# Nanobody substitutions against a Rieske domain-containing protein

The target is a Rieske domain-containing protein from the Microgenomates group: MSEFQKAAKLADIHEGEITLARLNGEELALFNLGGEVFATTNICTHEQCELDQNNIIEGDVVECTCHGSRFAIKTGALVGPPAAEPLKIYPTKVEGEDVYVEI

The starting nanobody, numbered sequentially along its chain, is: QVQLVESGGGSAQPGGSLRLSCAVSGSILRLVAMGWFRQAPGKQRELVARIIARGDRLNYADSVKGRFTISRDNGWNTVYLQSNSLKPEDSAVYYCNVITDDEERHRQIHYWGQGTQVTVSS

Predicted structure:
Amino acid sequence: MSEFQKAAKLADIHEGEITLARLNGEELALFNLGGEVFATTNICTHEQCELDQNNIIEGDVVECTCHGSRFAIKTGALVGPPAAEPLKIYPTKVEGEDVYVEI
Amino acid sequence: QVQLVESGGGSAQPGGSLRLSCAVSGSILRLVAMGWFRQAPGKQRELVARIIARGDRLNYADSVKGRFTISRDNGWNTVYLQSNSLKPEDSAVYYCNVITDDEERHRQIHYWGQGTQVTVSS
């Protein structure tokens, strides 16, 4: 059963960077886009590179810099190869100063 | 290792121009990006412009689009920022940034210059 769990403080999730959260044994990438927080798996679907250590963020797109796969942050949708699968995404909410992720 | 030296900063009047240069020395293996960030007192460092090596793609902050142009030489030995139509809000220390990739460790390495001051009178 999934539930919302505290993942981070909002103030600690900086625009233009990925903040790593670990919940239920999963690594999650947290993104701050204009004050709204999005969560994806931290693991690129091409060859399992860690996005928090291998990224370029271009607006609402993240590129995994290991091989250049690109994904839409808000939906996880594949934008460019070599990855062939989207990133799994997770619902988020902000309550007060805390960010929660449903996992 | 990679060393970065910025130049071309200084004072300008509103509407003026400055051309910033970043001389890049040392071996660059697996280049990811080169670009410019800036930081005003009391603010977080922010991206101004960058060139992403894969696909030679340009990325600009919204606040500088149409006014600033990033470019480089063919060898990636120098990256430039042509800063036109300057505003007082552009006053900051400008930093050159180079990102490389450690393929064996799957992590990026960031290199930063010491910065060059740009001051636009109000």
């Amino acid at each position: 059963m999934s539930e919302f769990q505290k993942a981070a403080k909002l103030a600690d999730i900086h625009e233009g960077e990925i903040t790593l959260a670990r919940l239920n044994g999963e690594e999650l990438a947290l993104f701050n886009l204009g004050g709204e927080v999005f969560a994806t798996t931290n693991i690129c679907t091409h060859e399992q590179c860690e996005l928090d250590q291998n990224n370029i963020i271009e607006g609402d797109v993240v590129e995994c810099t290991c091989h250049g796969s690109r994904f839409a942050i808000k939906t996880g949708a594949l934008v460019g190869p070599p990855a062939a699968e989207p990133l799994k995404i997770y619902p988020t909410k902000v309550e007060g100063e805390d960010v929660y992720v449903e996992i | 290792q990679v060393q970065l030296v910025e130049s071309g900063g200084g004072s300008a009047q509103p509407g003026g121009s400055l051309r910033l240069s970043c001389a890049v020395s040392g071996s660059i293996l697996r280049l990811v990006a080169m670009g410019w960030f800036r930081q005003a007192p009391g603010k977080q460092r922010e991206l101004v412009a960058r060139i992403i090596a894969r696909g030679d793609r340009l990325n600009y902050a919204d606040s500088v689009k149409g006014r600033f142009t990033i470019s480089r030489d063919n060898g990636w030995n120098t990256v430039y920022l042509q800063s036109n139509s300057l505003k007082p809000e552009d006053s900051a220390v400008y930093y050159c940034n180079v990102i490389t990739d450690d393929e064996e460790r799957h992590r990026q390495i960031h290199y930063w210059g010491q910065g060059t001051q740009v001051t636009v009178s109000s």

All structures and effects on binding are computed estimates, and none has been tested experimentally.

## Round 1

When Arg50 to Val and Arg107 to Ser are modeled, the complex is greatly destabilized. In the starting design, Arg50 in CDR2 rests against target Ile56, and the backbone of Arg107 in CDR3 hydrogen-bonds to target Asn54. The variant cannot be placed reliably. Valine may be too short to reach Ile56, although the substitutions are not tested separately.

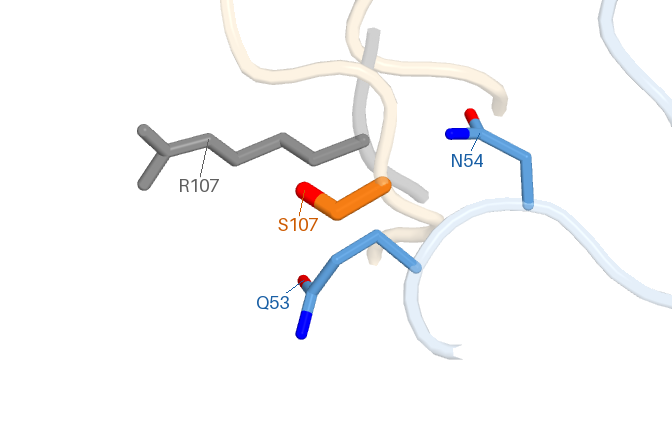
Arg107 to Ser, overlaid on the earlier pose near Gln53 and Asn54, with the old side chain gray, the new one orange and target residues blue. Each close-up shows one of several predicted models, with close polar atoms joined by dashes; only those that persist from model to model count as bonds in the text.

## Round 2

Benchmarked against the running best, the variant with Ala33 to Val and Arg57 to His ranks far lower for predicted binding. Ala33 in CDR1 only grazes target Ile56, while Arg57 in CDR2 forms salt bridges with target Glu58 and Glu63, despite nearby target Arg70. No dependable pose emerges, possibly because the shorter, mostly neutral histidine cannot sustain those bridges.

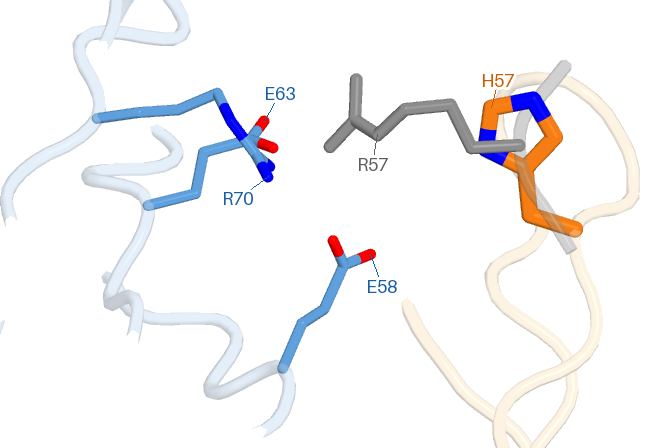
Arg57 to His beside target Glu58, Glu63 and Arg70.

## Round 3

With Asn59 to Gln and Gln108 to His installed, the nanobody is expected to be a much inferior binder. Asn59 in CDR2 lightly brushes target Ile57 and Glu58. Gln108 in CDR3 pairs its backbone with that of target Gln53 and hydrogen-bonds to target Thr65 and the Asn55 backbone. The variant's placement is uncertain, and a rigid ring may not reproduce the amide's bonding geometry.

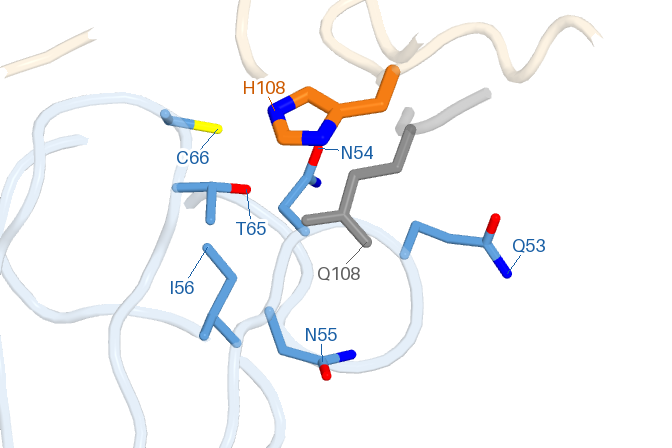
Gln108 to His with target Gln53, Asn54, Asn55 and Thr65.

## Round 4

Modeling Ile52 to Ser with Arg107 to His strongly destabilizes the complex. Ile52 in CDR2 lies against target Ile56 and Glu58, and a small, polar serine would give up much of that nonpolar contact. Histidine could in principle keep the backbone bond from position 107 to target Asn54, but no credible pose is found.

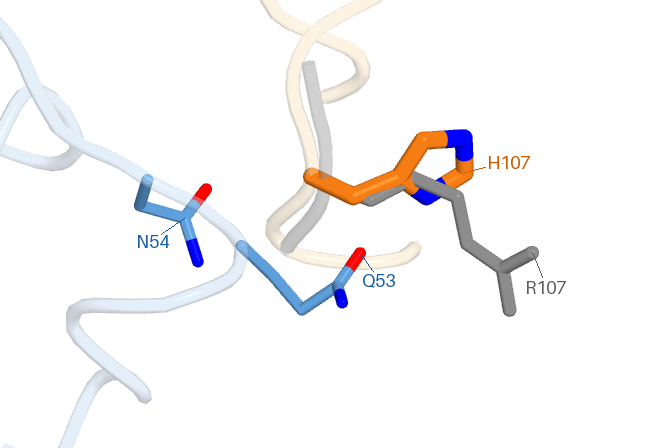
Arg107 to His, overlaid on the earlier pose near target Gln53 and Asn54.

## Round 5

Against the running best, the variant with Asn59 to Asp and Gln108 to Asn ranks far higher for predicted binding. Asp59 settles against target Glu58, which Asn59 only brushed. Asn108 keeps the hydrogen bonds to target Gln53, Asn55 and Thr65 while making less surface contact with Asn55.

An amide shorter by a methylene may hold these bonds with less flexibility to lose. The contacts do not explain any benefit from placing an acid beside Glu58, and neither substitution is isolated. Both are carried forward in the new running best.

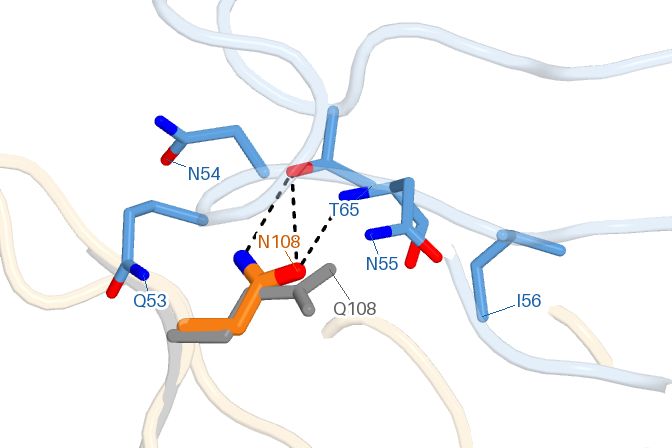
Gln108 to Asn with target Gln53, Asn54, Asn55 and Thr65.

## Round 6

Carrying His106 to Val and Arg107 to Ile, the nanobody is predicted to be a far poorer binder. In the running best, the His106 backbone hydrogen-bonds to target Asn54, and Arg107 leans on target Gln53. The variant finds no convincing position. Adjacent β-branched residues may restrict CDR3 to shapes that fit this polar surface poorly.

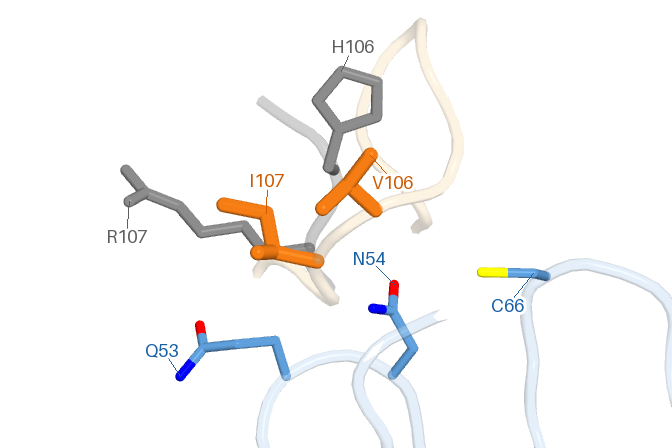
His106 to Val and Arg107 to Ile, overlaid on the earlier pose near target Gln53, Asn54 and Cys66.

## Round 7

When Glu104 to Leu and Asn108 to Gln are modeled, the complex is markedly destabilized. Position 104 in CDR3 makes no lasting target contact with either side chain. Gln108 keeps the bonds to the target Gln53 and Asn55 backbones but loses the one to Thr65. Glutamine makes that bond in the starting design, so the longer amide may fit less well without being unable to bond. An indirect effect of Leu104 is also possible.

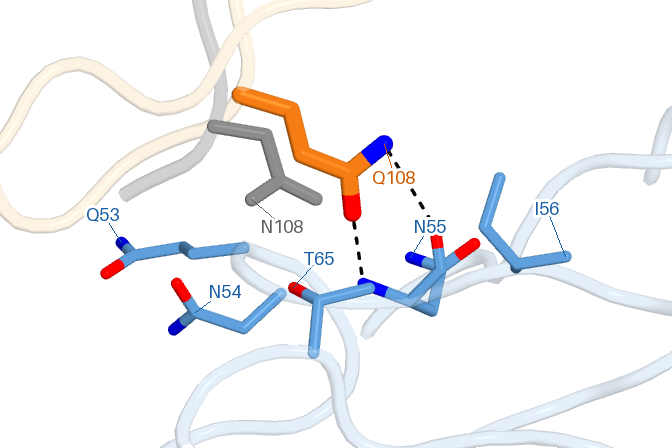
Asn108 to Gln with target Gln53, Asn54, Asn55 and Thr65.

## Round 8

Compared with the running best, the variant with Asp101 to Asn and His106 to Val ranks much lower for predicted binding. Asp101 in CDR3 only skims target Asn54, Thr65 and Cys66, and the His106 backbone bonds to Asn54. The resulting pose is unreliable. Val106 also features in round 6, making it the likelier cause, perhaps through backbone distortion.

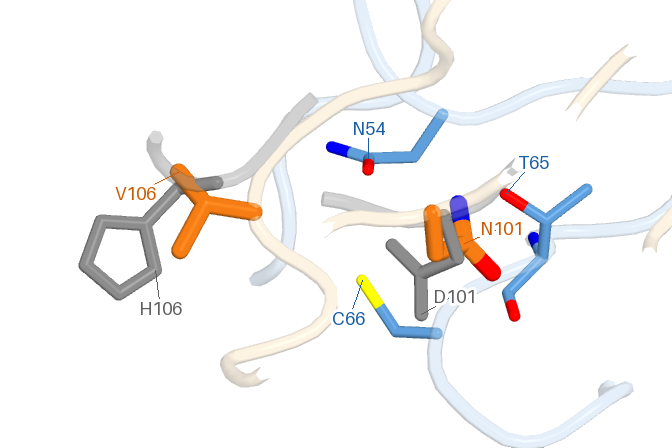
His106 to Val and Asp101 to Asn, overlaid on the earlier pose near target Asn54, Thr65 and Cys66.

## Round 9

With Arg54 to Ile and Arg107 to Ile installed, the nanobody is expected to be a greatly inferior binder. Arg54 in CDR2 forms a salt bridge with target Glu63 and lies along His67 and Gly68, while Arg107 contacts target Gln53. Isoleucine has neither the charge nor the reach of arginine, which may explain why no trustworthy complex forms.

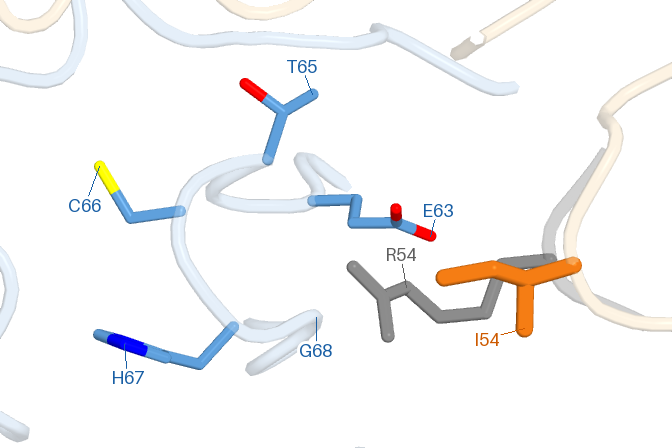
Arg54 to Ile, overlaid on the earlier pose near target Glu63, His67 and Gly68.

## Round 10

Modeling Arg54 to Ile with His106 to Val severely destabilizes the complex. Restoring Arg107 therefore does not rescue Ile54, and the orientation remains unresolved. The salt bridge to target Glu63 is again impossible, but Val106 may independently disturb the backbone bond to target Asn54.

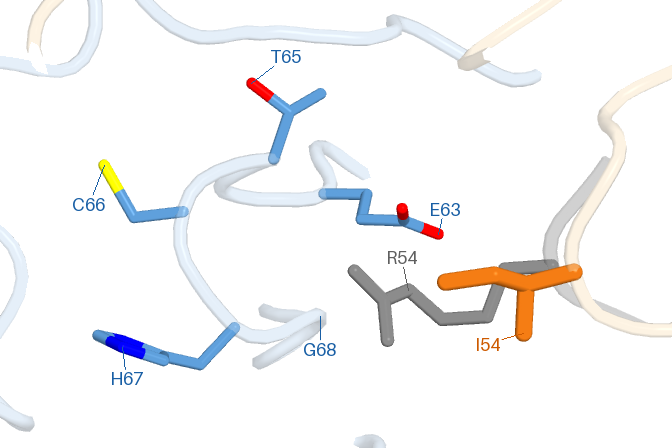
Arg54 to Ile, superposed on the earlier pose beside target Glu63, His67 and Gly68.

## Round 11

Benchmarked against the running best, the variant with Ile52 to Pro and Asp101 to Glu ranks far lower for predicted binding. Proline removes the side chain that meets target Ile56 and Glu58 and may distort CDR2. Glutamate could push a negative charge closer to target Asn54, Thr65 and Cys66, which Asp101 only grazes. With no reliable pose, both explanations are tentative.

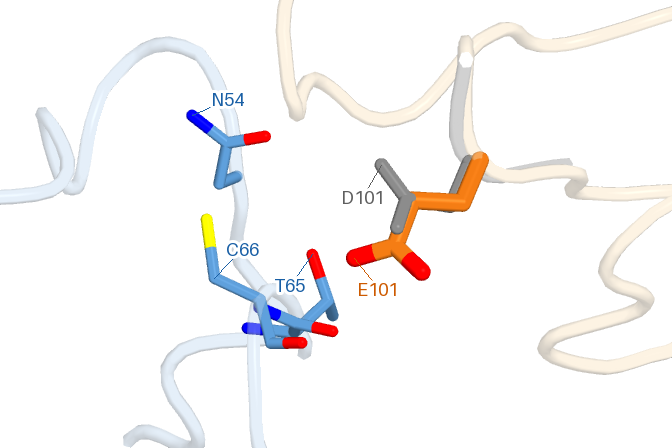
Asp101 to Glu, overlaid on the earlier pose near target Asn54, Thr65 and Cys66.

## Round 12

Bearing Ala33 to Pro and Arg50 to Pro, the nanobody is predicted to be a much weaker binder. Ala33 sits at the edge of target Ile56, while Arg50 contacts Ile56 and, in the running best, bonds to the target Ile57 backbone. No clear binding mode remains. Proline lacks a backbone NH and may disrupt the nanobody strands supporting these positions.

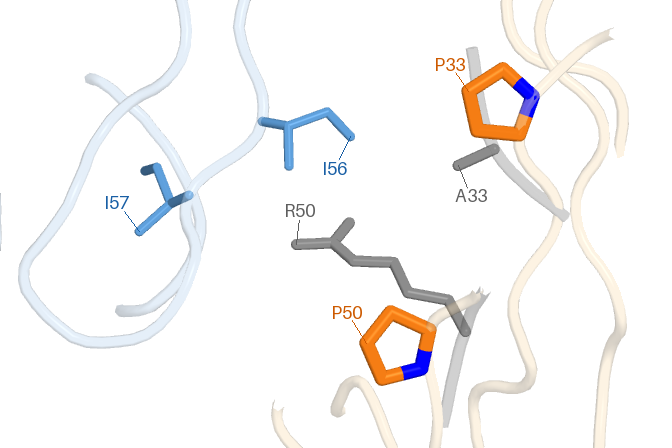
Arg50 to Pro and Ala33 to Pro, overlaid on the earlier pose near target Ile56 and Ile57.

## Round 13

When Arg50 to Lys and Ile52 to Leu are modeled, the complex is greatly destabilized. Both original residues contact target Ile56, with Ile52 also meeting Glu58. The replacements preserve charge and hydrophobicity, respectively, yet the variant cannot be positioned with confidence. This suggests that side-chain shape matters around Ile56, at either position or both.

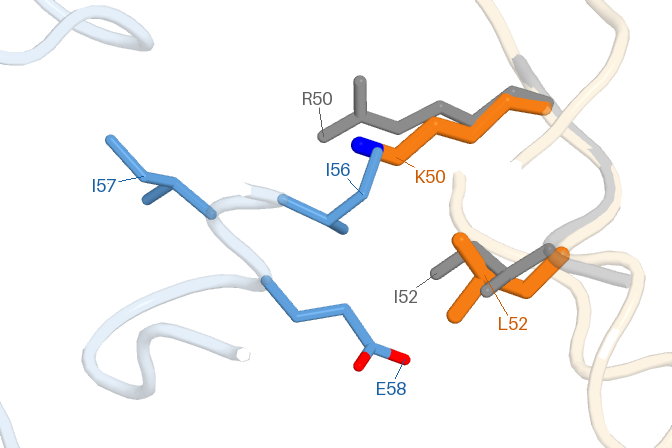
Arg50 to Lys and Ile52 to Leu, overlaid on the earlier pose near target Ile56, Ile57 and Glu58.

## Round 14

Relative to the running best, the variant with Asp59 to Tyr and Asp101 to Asn ranks higher for predicted binding. Asn101 hydrogen-bonds to target Asn54 and Thr65, which aspartate only skimmed. Tyr59 gives up the contact with target Glu58 and just brushes Gly59. Elsewhere, binder Arg30 gains a bond to the target Cys66 backbone, Arg57 meets target Arg70, and Asn108 rests on Thr65, while Arg50 loses its bond to the target Ile57 backbone.

Unlike aspartate, asparagine can donate side-chain hydrogen bonds, and tyrosine removes an acid from beside Glu58, so either may contribute. The result also supports suspecting Val106 in round 8. Both substitutions join the running best.

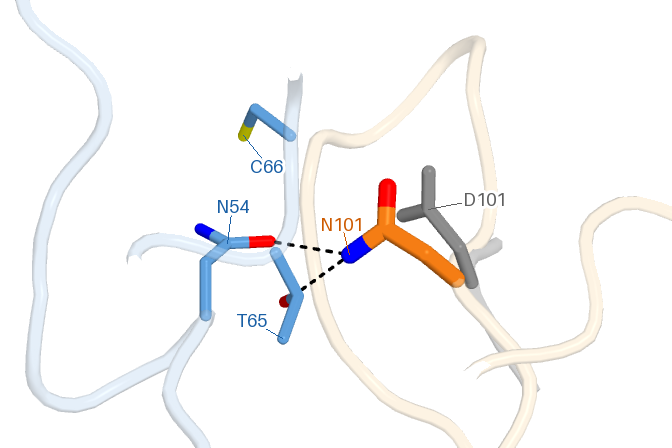
Asp101 to Asn with target Asn54, Thr65 and Cys66.

## Round 15

With Arg54 to Phe and Asn108 to Val installed, the nanobody is expected to be a far inferior binder. Phenylalanine cannot replace the salt bridge to target Glu63 or the bond to the His67 backbone. Valine likewise cannot make side-chain bonds to target Asn55 and Thr65. Losing polar anchors in both loops plausibly accounts for the lack of a dependable pose.

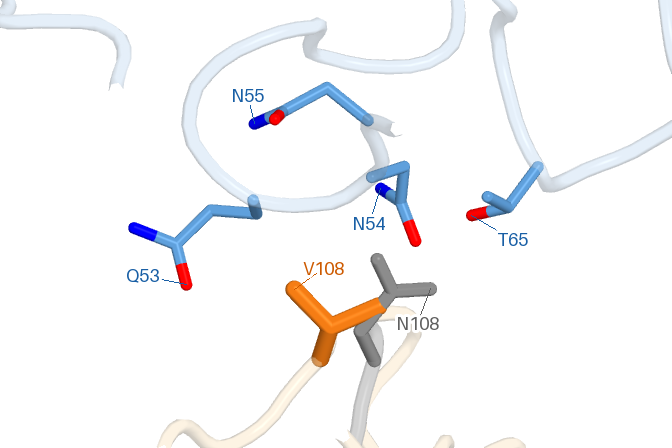
Asn108 to Val with target Gln53, Asn54, Asn55 and Thr65.

## Round 16

Modeling Arg30 to Ile with Asn108 to Tyr strongly destabilizes the complex. Arg30 in CDR1 bonds to the target Cys66 backbone, which an isoleucine side chain cannot do. Tyrosine is probably too bulky for the space Asn108 occupies between target Asn55 and Thr65. The variant has no well-defined placement.

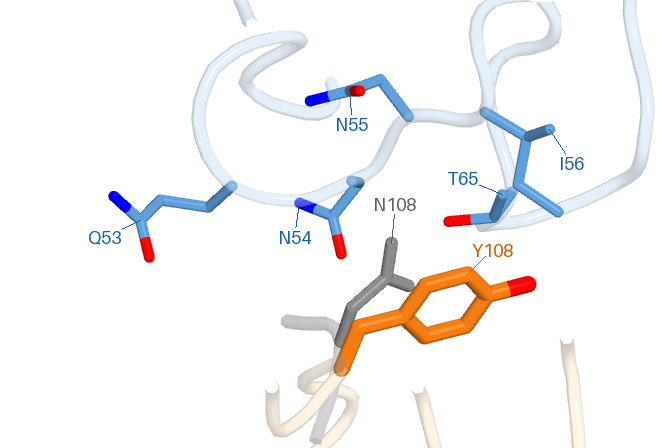
Asn108 to Tyr with target Gln53, Asn55, Ile56 and Thr65.

## Round 17

Set against the running best, the variant with Arg107 to Leu and Asn108 to His ranks much lower for predicted binding. The original pair holds CDR3 against target Gln53, Asn54, Asn55 and Thr65 through backbone and side-chain bonds. As in round 3, a histidine at 108 accompanies an uncertain pose, suggesting a poor ring fit, though Leu107 may contribute.

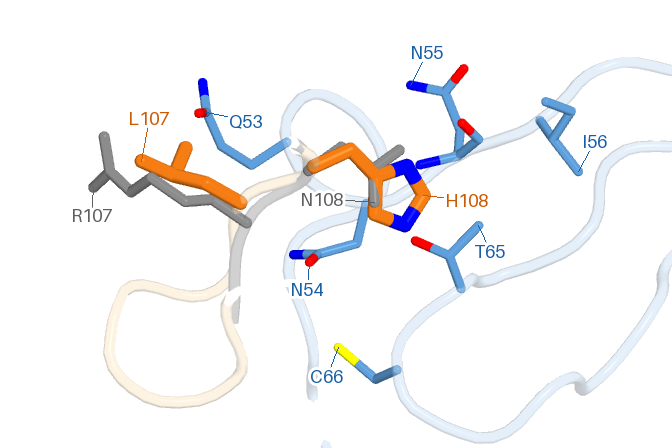
Asn108 to His and Arg107 to Leu, overlaid on the earlier pose near target Gln53, Asn54, Asn55 and Thr65.

## Round 18

Given Arg30 to Leu and Asn108 to Tyr, the nanobody is predicted to be a far poorer binder. Leucine also lacks a side-chain donor for the target Cys66 backbone, and tyrosine again displaces the amide bonded to target Asn55 and Thr65. No credible pose results. Because Tyr108 accompanies both substitutions at position 30, the importance of Arg30 remains unsettled.

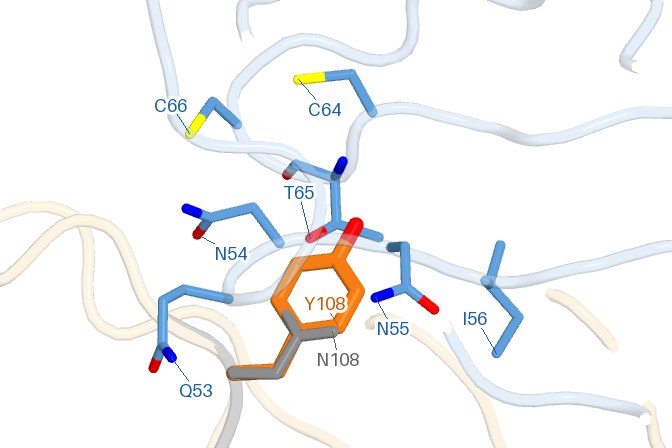
Asn108 to Tyr among target Gln53, Asn55, Cys64, Thr65 and Cys66.

## Round 19

When Asn101 to Arg and Asn108 to Gln are modeled, the complex is substantially destabilized. Arg101 keeps the bond to target Asn54 and touches Cys66, but loses the bond to Thr65. Gln108 retains its position's hydrogen bonds and spreads over more of the target. Binder Tyr59 moves against target Gly59, while Arg30 loses its Cys66 bond and Arg57 leaves target Arg70. The longer side chains may crowd the site, so broader contact need not mean a better fit.

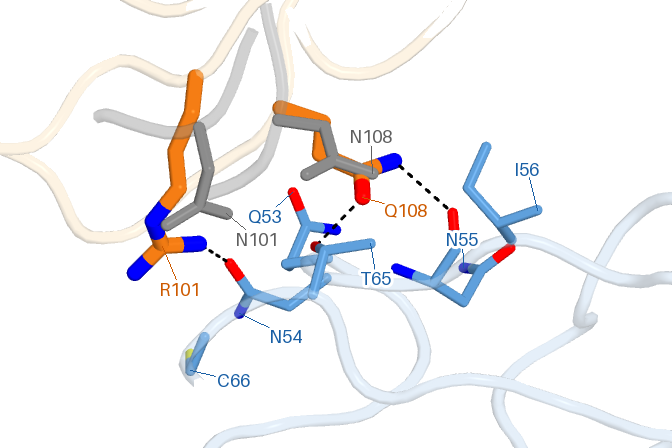
Asn108 to Gln and Asn101 to Arg with target Gln53, Asn54, Asn55, Thr65 and Cys66.

## The best design and what the target favors

The best design overall comes from round 14 and differs from the start by Asn59 to Tyr, Asp101 to Asn and Gln108 to Asn. It ranks far above the start for predicted binding, and its interface is modeled with confidence.

Its sequence is: QVQLVESGGGSAQPGGSLRLSCAVSGSILRLVAMGWFRQAPGKQRELVARIIARGDRLYYADSVKGRFTISRDNGWNTVYLQSNSLKPEDSAVYYCNVITNDEERHRNIHYWGQGTQVTVSS

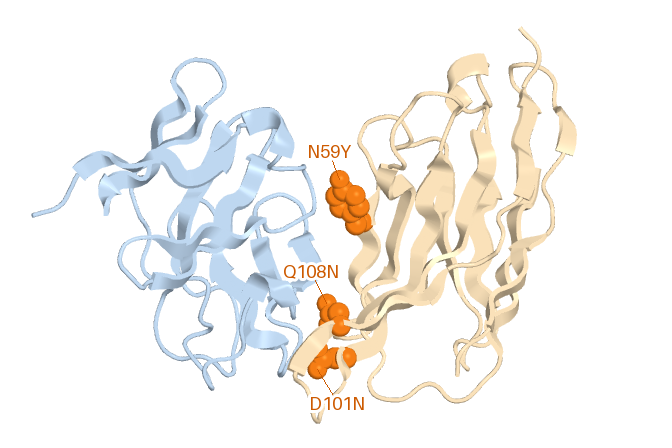
The final complex, with the target pale blue, the binder pale orange and side chains that differ from the start as orange spheres.

The predictions favor compact amides at binder positions 101 and 108, bonding to the target's polar patch at Asn54, Asn55 and Thr65. They also favor keeping His106 and Arg107, whose backbones bond to target Asn54, with His106 lying against Cys49 and Cys66.

Along the target's strands, the favored design surrounds Ile56 with Val32, Arg50 and Ile52. Binder Arg54 and Arg57 supply long, positive side chains to target Glu63, and Arg57 also pairs with Glu58. Arg30 adds a bond to the target Cys66 backbone, while position 59 is peripheral and accommodates aspartate or tyrosine.

Because every substitution is tested in a pair, individual preferences remain inferences. The predictions argue against rings or nonpolar residues at 108, longer side chains at 101, β-branching at 106 and 107, loss of positive charge facing the target's glutamates, and prolines or even conservative replacements around target Ile56.